Student: The target is the bacterial transcriptional regulator BolA: MMNDVQAELEARLIAALSPTELSVMDESHLHAGHVGARGGARHFAVRIVSLKFNGLTRMAQHRLVYAAMADLMPHPIHALRIESIATLV

The starting binder is a nanobody: QVQLVESGGGVVQPGRSLRLSCAASGFTFSSSYVGWYRQAPGKQRELVASIGSGGNYINYADSVKGRFTISRDNSKNTMYLQMNSLKPEDTAVYYCATWYKESGTSFRRPHWGQGTQVTVSS

Predicted complex (target, then binder):
Amino acid sequence: MMNDVQAELEARLIAALSPTELSVMDESHLHAGHVGARGGARHFAVRIVSLKFNGLTRMAQHRLVYAAMADLMPHPIHALRIESIATLV
Amino acid sequence: QVQLVESGGGVVQPGRSLRLSCAASGFTFSSSYVGWYRQAPGKQRELVASIGSGGNYINYADSVKGRFTISRDNSKNTMYLQMNSLKPEDTAVYYCATWYKESGTSFRRPHWGQGTQVTVSS
Repeated sequence: MMNDVQAELEARLIAALSPTELSVMDESHLHAGHVGARGGARHFAVRIVSLKFNGLTRMAQHRLVYAAMADLMPHPIHALRIESIATLV
Repeated sequence: QVQLVESGGGVVQPGRSLRLSCAASGFTFSSSYVGWYRQAPGKQRELVASIGSGGNYINYADSVKGRFTISRDNSKNTMYLQMNSLKPEDTAVYYCATWYKESGTSFRRPHWGQGTQVTVSS
């Protein structure tokens, strides 16, 4: 099993959103035994601060996050927990 | 102390090429995400190209695809940008940047070089 799913997620978010702060935490162990965890599917928590979120609703901010990594869902990534934060220039 | 030092900028005519280098120190370069950004006068800084730690996850701005190539040499702690077929709209200060994960944290924050000027004019 390759350990680079988190690395790919981070690279995609950095490229798409140029964050001033990025935290990606693997939370897959908190969901062990759920149907969505079968087959080694991964769960991540993302905290991301970006100027690209400025002026957007929370829903629109989350759409930008998903757009950067949509082809990684539902496999290898089953779910994201997103904390998106706009920042001042 | 994280340091990023750009070099290779200059003044060139349209259609010509330049190669930028970014020398890195003070962090583990081989595990970092790095990229080139540019800022023209009166405009916001924009991504030009980025590359992941293993030389994978390469992205380009649409305006430079097919003309610019990003690469890295982890043995020399250096990132490069080959800029071919330069146009006047490529005129900007070019910055290298890194997102590395600081020891003892779960966060990555960008660190920027001081920039190198690229001017494309006839």

Where do they meet?

Tutor: On a helical face of BolA spanning Asp4 to Ala15, a loop at Ser18 and Pro19, and a strand from Thr20 to Met25. All structures and binding outcomes here are predicted, not measured. Numbering is sequential along each chain, with no antibody scheme. Each mutant changes the best binder so far, the template.

Student: Would Tyr33→Phe tighten or loosen the grip on the target?

Tutor: Loosen it, by prediction. In CDR1, Tyr33 lies against the target helix, hydrogen-bonding to Glu10 and the Ala7 backbone. Phenylalanine keeps the packing but lacks the hydroxyl for those bonds. Some CDR3 contacts also disappear, so the cause is uncertain.

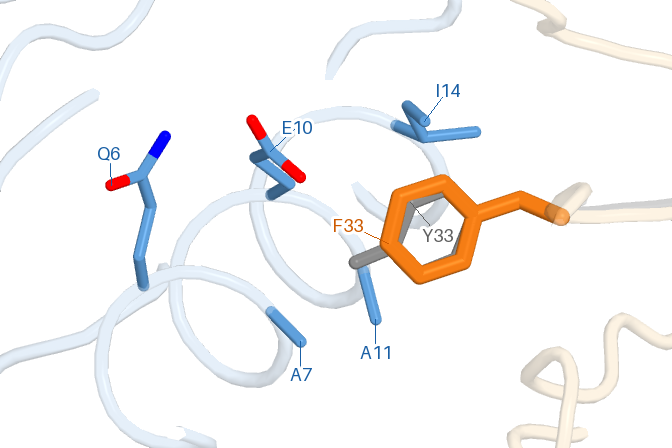
Tyr33→Phe, with the old side chain gray, the new one orange, and target Ala7, Glu10, Ala11 and Ile14 blue. Dashes in these pictures mark polar contacts in a single prediction; a bond that most other predictions lack is treated as absent in the text.

Student: How does Tyr33→Asp stack up against the template?

Tutor: Roughly level in predicted binding. Aspartate loses the same hydrogen bonds and touches only target Ala11 and Ile14. The contacts don't explain why it fares better than phenylalanine.

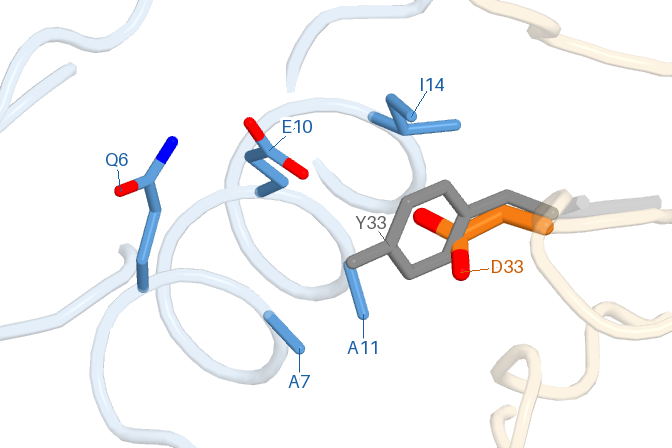
Tyr33→Asp beside target Glu10, Ala11 and Ile14.

Student: Is binding diminished by Phe107→Gln?

Tutor: No, it is predicted to stay about level, and the template stands. This CDR3 ring rests on target Glu21 and Ser23. Glutamine instead hydrogen-bonds to Glu21, perhaps an even trade on a polar strand.

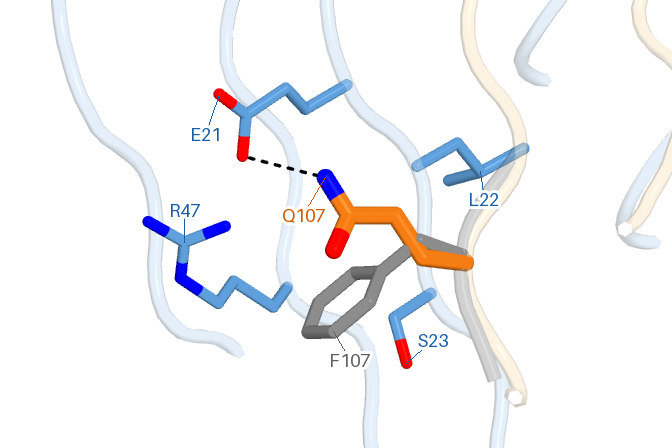
Phe107→Gln beside target Glu21 and Ser23.

Student: Does Trp99→Leu leave binding unchanged?

Tutor: No, predicted binding drops sharply. Trp99, in CDR3, covers target Ile14, Ser18 and Pro19 and hydrogen-bonds to the Pro19 backbone. Leucine's smaller side chain cannot donate that bond, and the mutant has no reliable placement.

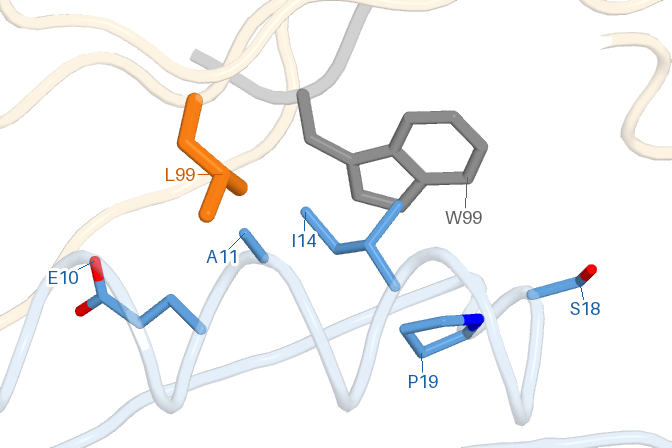
Trp99→Leu near target Ile14, Ser18 and Pro19.

Student: Tell me whether Trp99→Leu with Arg109→Phe affects binding.

Tutor: It seems to: modelled binding weakens greatly. Along with the tryptophan goes the CDR3 arginine that forms a salt bridge with target Glu21. The complex is too uncertain to show new contacts.

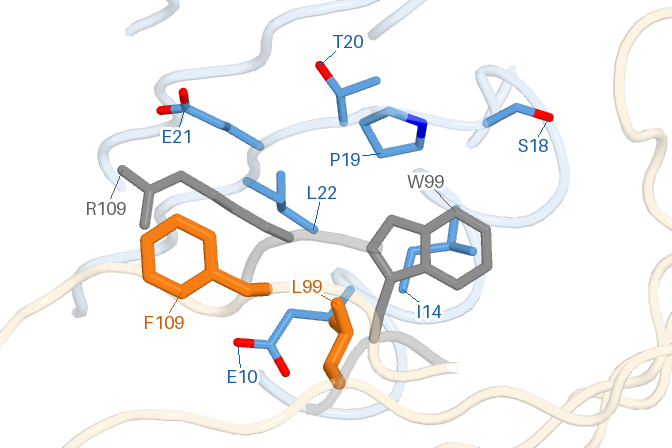
Trp99→Leu and Arg109→Phe near target Ile14, Pro19 and Glu21.

Student: Does Arg109→Phe alone make it bind better?

Tutor: No, it is expected to bind worse. A neutral ring cannot replace the charge pairing with target Glu21, a plausible cause, though the mutant's position is unclear.

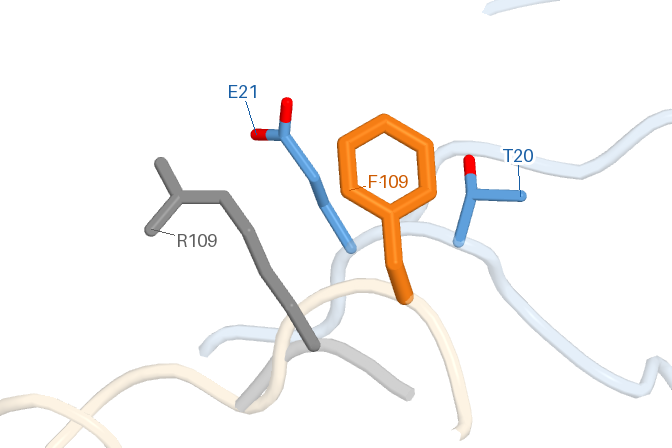
Arg109→Phe near target Thr20 and Glu21.

Student: Would Ser106→Lys with Arg109→Phe tighten or loosen the grip?

Tutor: Loosen it, in the model. Ser106, in CDR3, hydrogen-bonds to target Ser23 and touches Met25, whereas this lysine only grazes Leu22. Binder Phe109 makes a backbone bond to target Thr20, but the Glu21 salt bridge is gone. Binder Phe107 also loses its packing and Arg108 its salt bridge to target Glu10, suggesting the loop shifts.

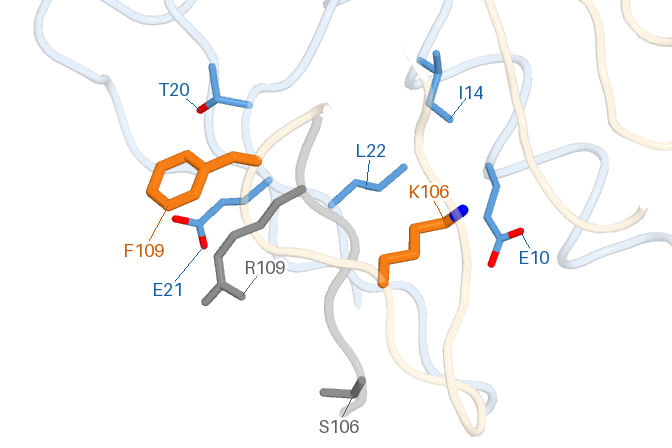
Ser106→Lys and Arg109→Phe near target Thr20, Glu21 and Leu22, with the old binder overlaid on the new pose.

Student: How does Ser106→Asn compare with the template?

Tutor: Ahead in predicted binding, so it becomes the template. Asparagine keeps the bond from its backbone to target Ser23, while serine's side-chain bond and its contact with target Met25 disappear. That leaves the gain unexplained.

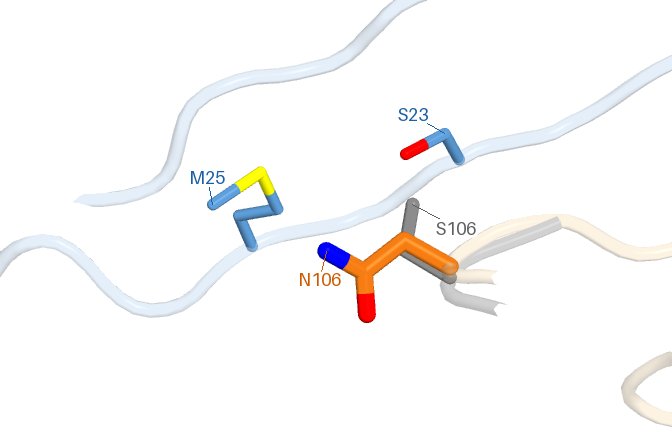
Ser106→Asn beside target Ser23 and Met25.

Student: Is binding diminished in the Ser50→Lys mutant?

Tutor: Yes, severely, by prediction. Ser50, in CDR2, just brushes target Ala15. A long, charged side chain may not fit beside that nonpolar patch, but there is no trustworthy arrangement to check.

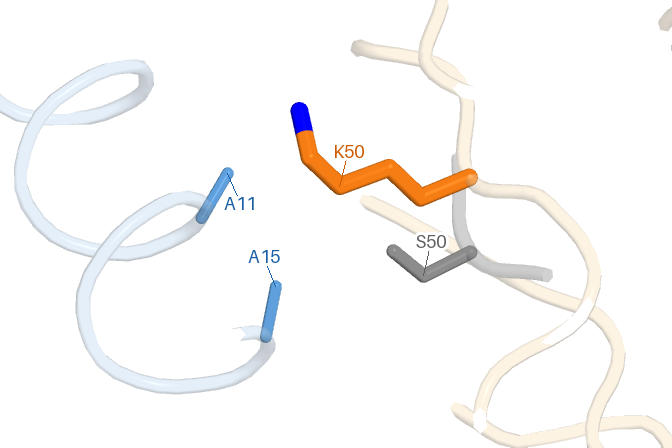
Ser50→Lys near target Ala11 and Ala15.

Student: Does Thr105→Ser with Asn106→Ser leave binding unchanged?

Tutor: No, computed binding goes down. Neither residue at CDR3 position 105 holds a target contact, and 106 keeps its backbone bond to target Ser23. Undoing the earlier asparagine gain could account for it, though 105 may contribute.

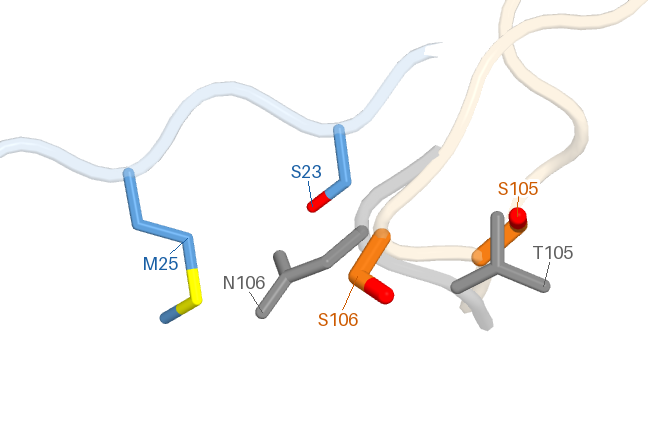
Thr105→Ser and Asn106→Ser with target Ser23 and Met25.

Student: Tell me whether Ser53→Val with Trp99→Met affects binding.

Tutor: Apparently so: predicted binding weakens. Position 53, in CDR2, makes no lasting contact either way. Methionine still meets target Ile14 but loses Ser18 and Pro19, while binder Tyr33 loses its hold on target Ala7 and its packing against Glu10. I suspect the missing tryptophan, but the changes aren't separated.

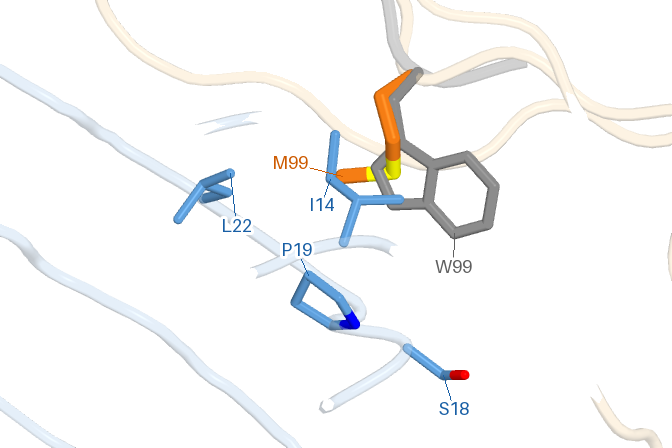
Trp99→Met near target Ile14, Ser18 and Pro19.

Student: Quick question: does Trp99→Leu improve binding now that the template has Asn106?

Tutor: No, it is again predicted to bind far worse, with no dependable placement. Leucine probably cannot span the target's helix and loop as the broad indole ring does.

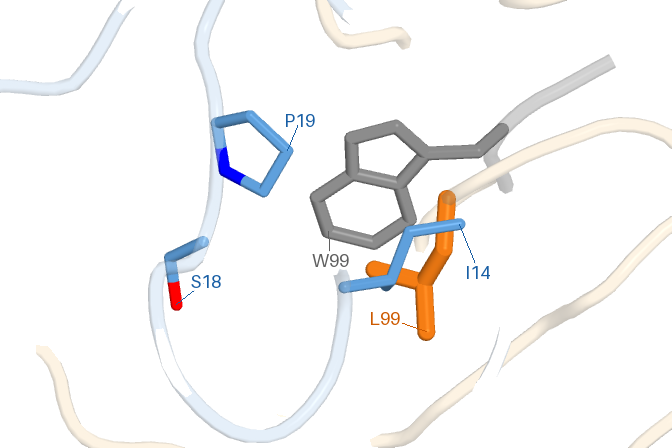
Trp99→Leu overlaid on the earlier design's pose, near target Ile14, Ser18 and Pro19.

Student: Would Tyr33→Arg with Ser50→Gly tighten or loosen the grip?

Tutor: Loosen it greatly, the prediction says. Of tyrosine's contacts along the target helix, arginine keeps only Ala11, and glycine gives up serine's light touch on Ala15. Binder Tyr37 also loses its bond to target Ser18, and binder Asn59 its contact with target Ala15. Either change could be responsible.

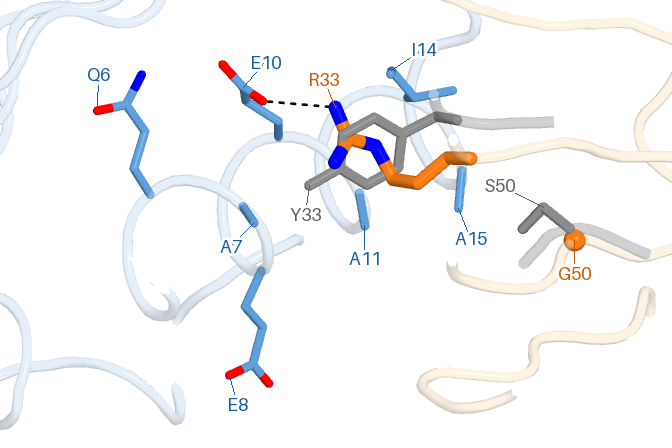
Tyr33→Arg and Ser50→Gly along target Ala7, Ala11, Ile14 and Ala15.

Student: How does Asn106→Lys with Pro110→Ile stack up?

Tutor: Ahead on modelled binding, and both changes enter the template. Lysine keeps the backbone bond to target Ser23 and lies against Met25. Isoleucine, in CDR3, retains proline's contact with target Thr20 and adds a backbone hydrogen bond there, plausibly using the amide hydrogen proline lacks. Nearby packing shifts too, and neither change can take sole credit.

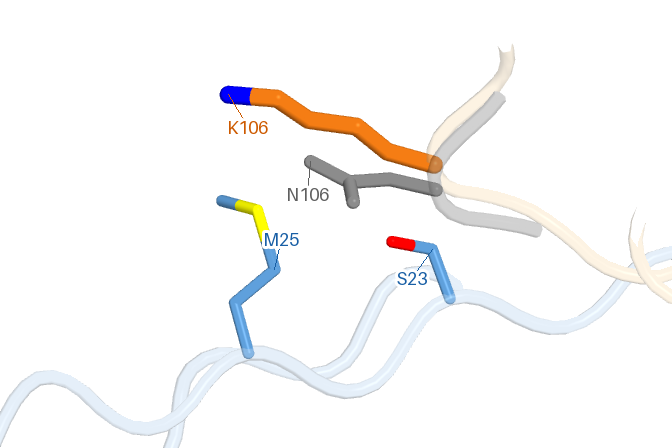
Asn106→Lys beside target Ser23 and Met25.

Student: Is binding diminished by Tyr33→Phe on this template?

Tutor: No, it is computed to be about the same, so tyrosine stays. The ring again packs along the target helix without the bonds to Ala7 and Glu10. Perhaps the revised CDR3 makes that loss easier to bear.

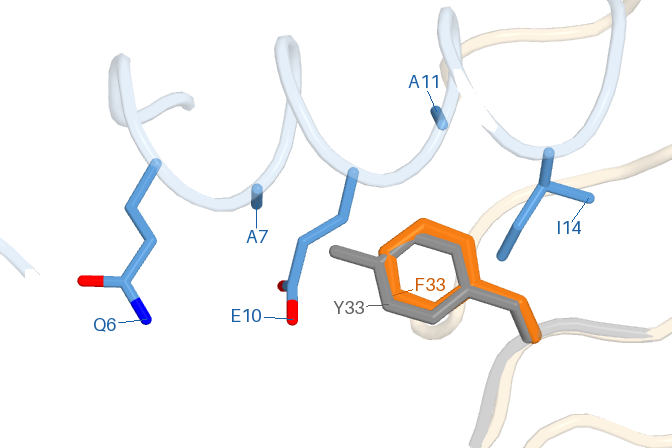
Tyr33→Phe against target Ala7, Glu10, Ala11 and Ile14.

Student: Does Gly52→Ser with Lys106→Asn leave binding unchanged?

Tutor: No, predicted binding falls. Position 52, in CDR2, has no stable target contact before or after, and asparagine keeps lysine's contacts with target Ser23 and Met25. The contacts reveal neither the cause nor which change matters.

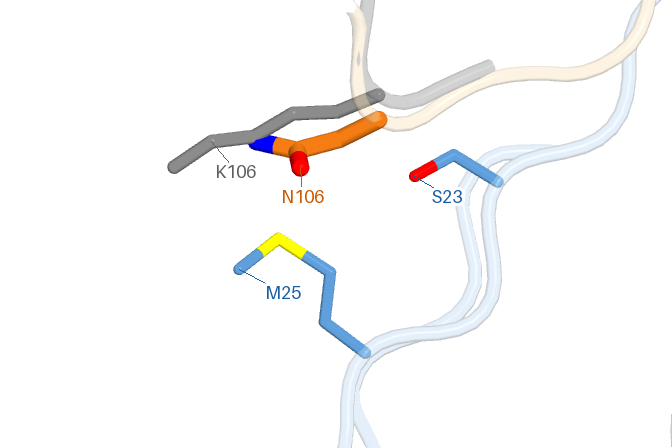
Lys106→Asn beside target Ser23 and Met25.

Student: Tell me whether Phe107→Ile affects binding.

Tutor: It seems to: predicted binding weakens sharply. Phenylalanine rests on target Ser23, while isoleucine only skims Glu21, Leu22 and Ser23, although binder Arg108 gains packing against target Glu10. Since glutamine is tolerated on the starting template, the trouble may be isoleucine's branching near the backbone more than the missing ring.

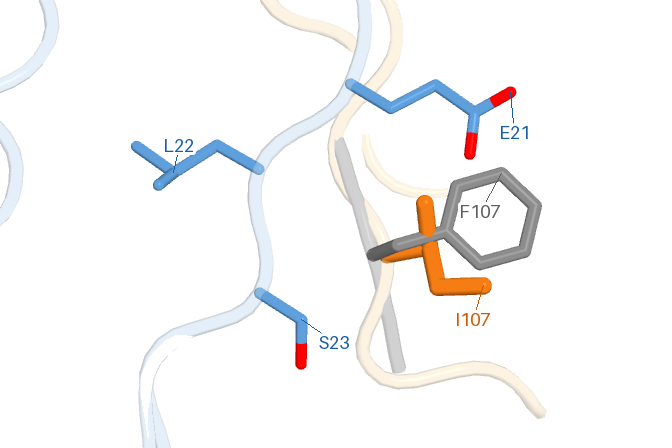
Phe107→Ile beside target Glu21, Leu22 and Ser23.

Student: Which design is best overall?

Tutor: The one carrying Ser106→Lys and Pro110→Ile, with a confidently modelled interface and far better predicted binding than the start: QVQLVESGGGVVQPGRSLRLSCAASGFTFSSSYVGWYRQAPGKQRELVASIGSGGNYINYADSVKGRFTISRDNSKNTMYLQMNSLKPEDTAVYYCATWYKESGTKFRRIHWGQGTQVTVSS

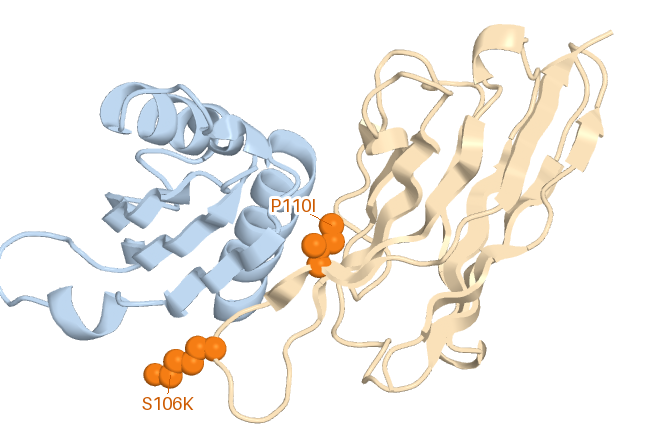
The final complex, with BolA pale blue, the binder pale orange, and its Lys106 and Ile110 side chains as orange spheres.

Student: So what does this target want from a binder?

Tutor: The predictions favor tryptophan at binder position 99, bridging target Ile14 and the Pro19 backbone. They also favor a CDR3 that runs along the target strand, with backbone bonds from Lys106, Arg108 and Ile110 to target Ser23, Leu22 and Thr20. Binder Arg108 and Arg109 supply positive charges for target Glu10 and Glu21. Lys106 is supported only in company with Ile110, and position 107 suits phenylalanine or, on the starting template, glutamine.

The target's alanine-rich helix is covered by binder Tyr33, Leu47, Tyr57 and Asn59, while binder Tyr37 holds target Ser18. Of these, only 33 is varied, and it has some latitude depending on context.

In the binder, the predictions disfavor leucine at 99, lysine at 50, isoleucine at 107, phenylalanine at 109, and Arg33 combined with Gly50.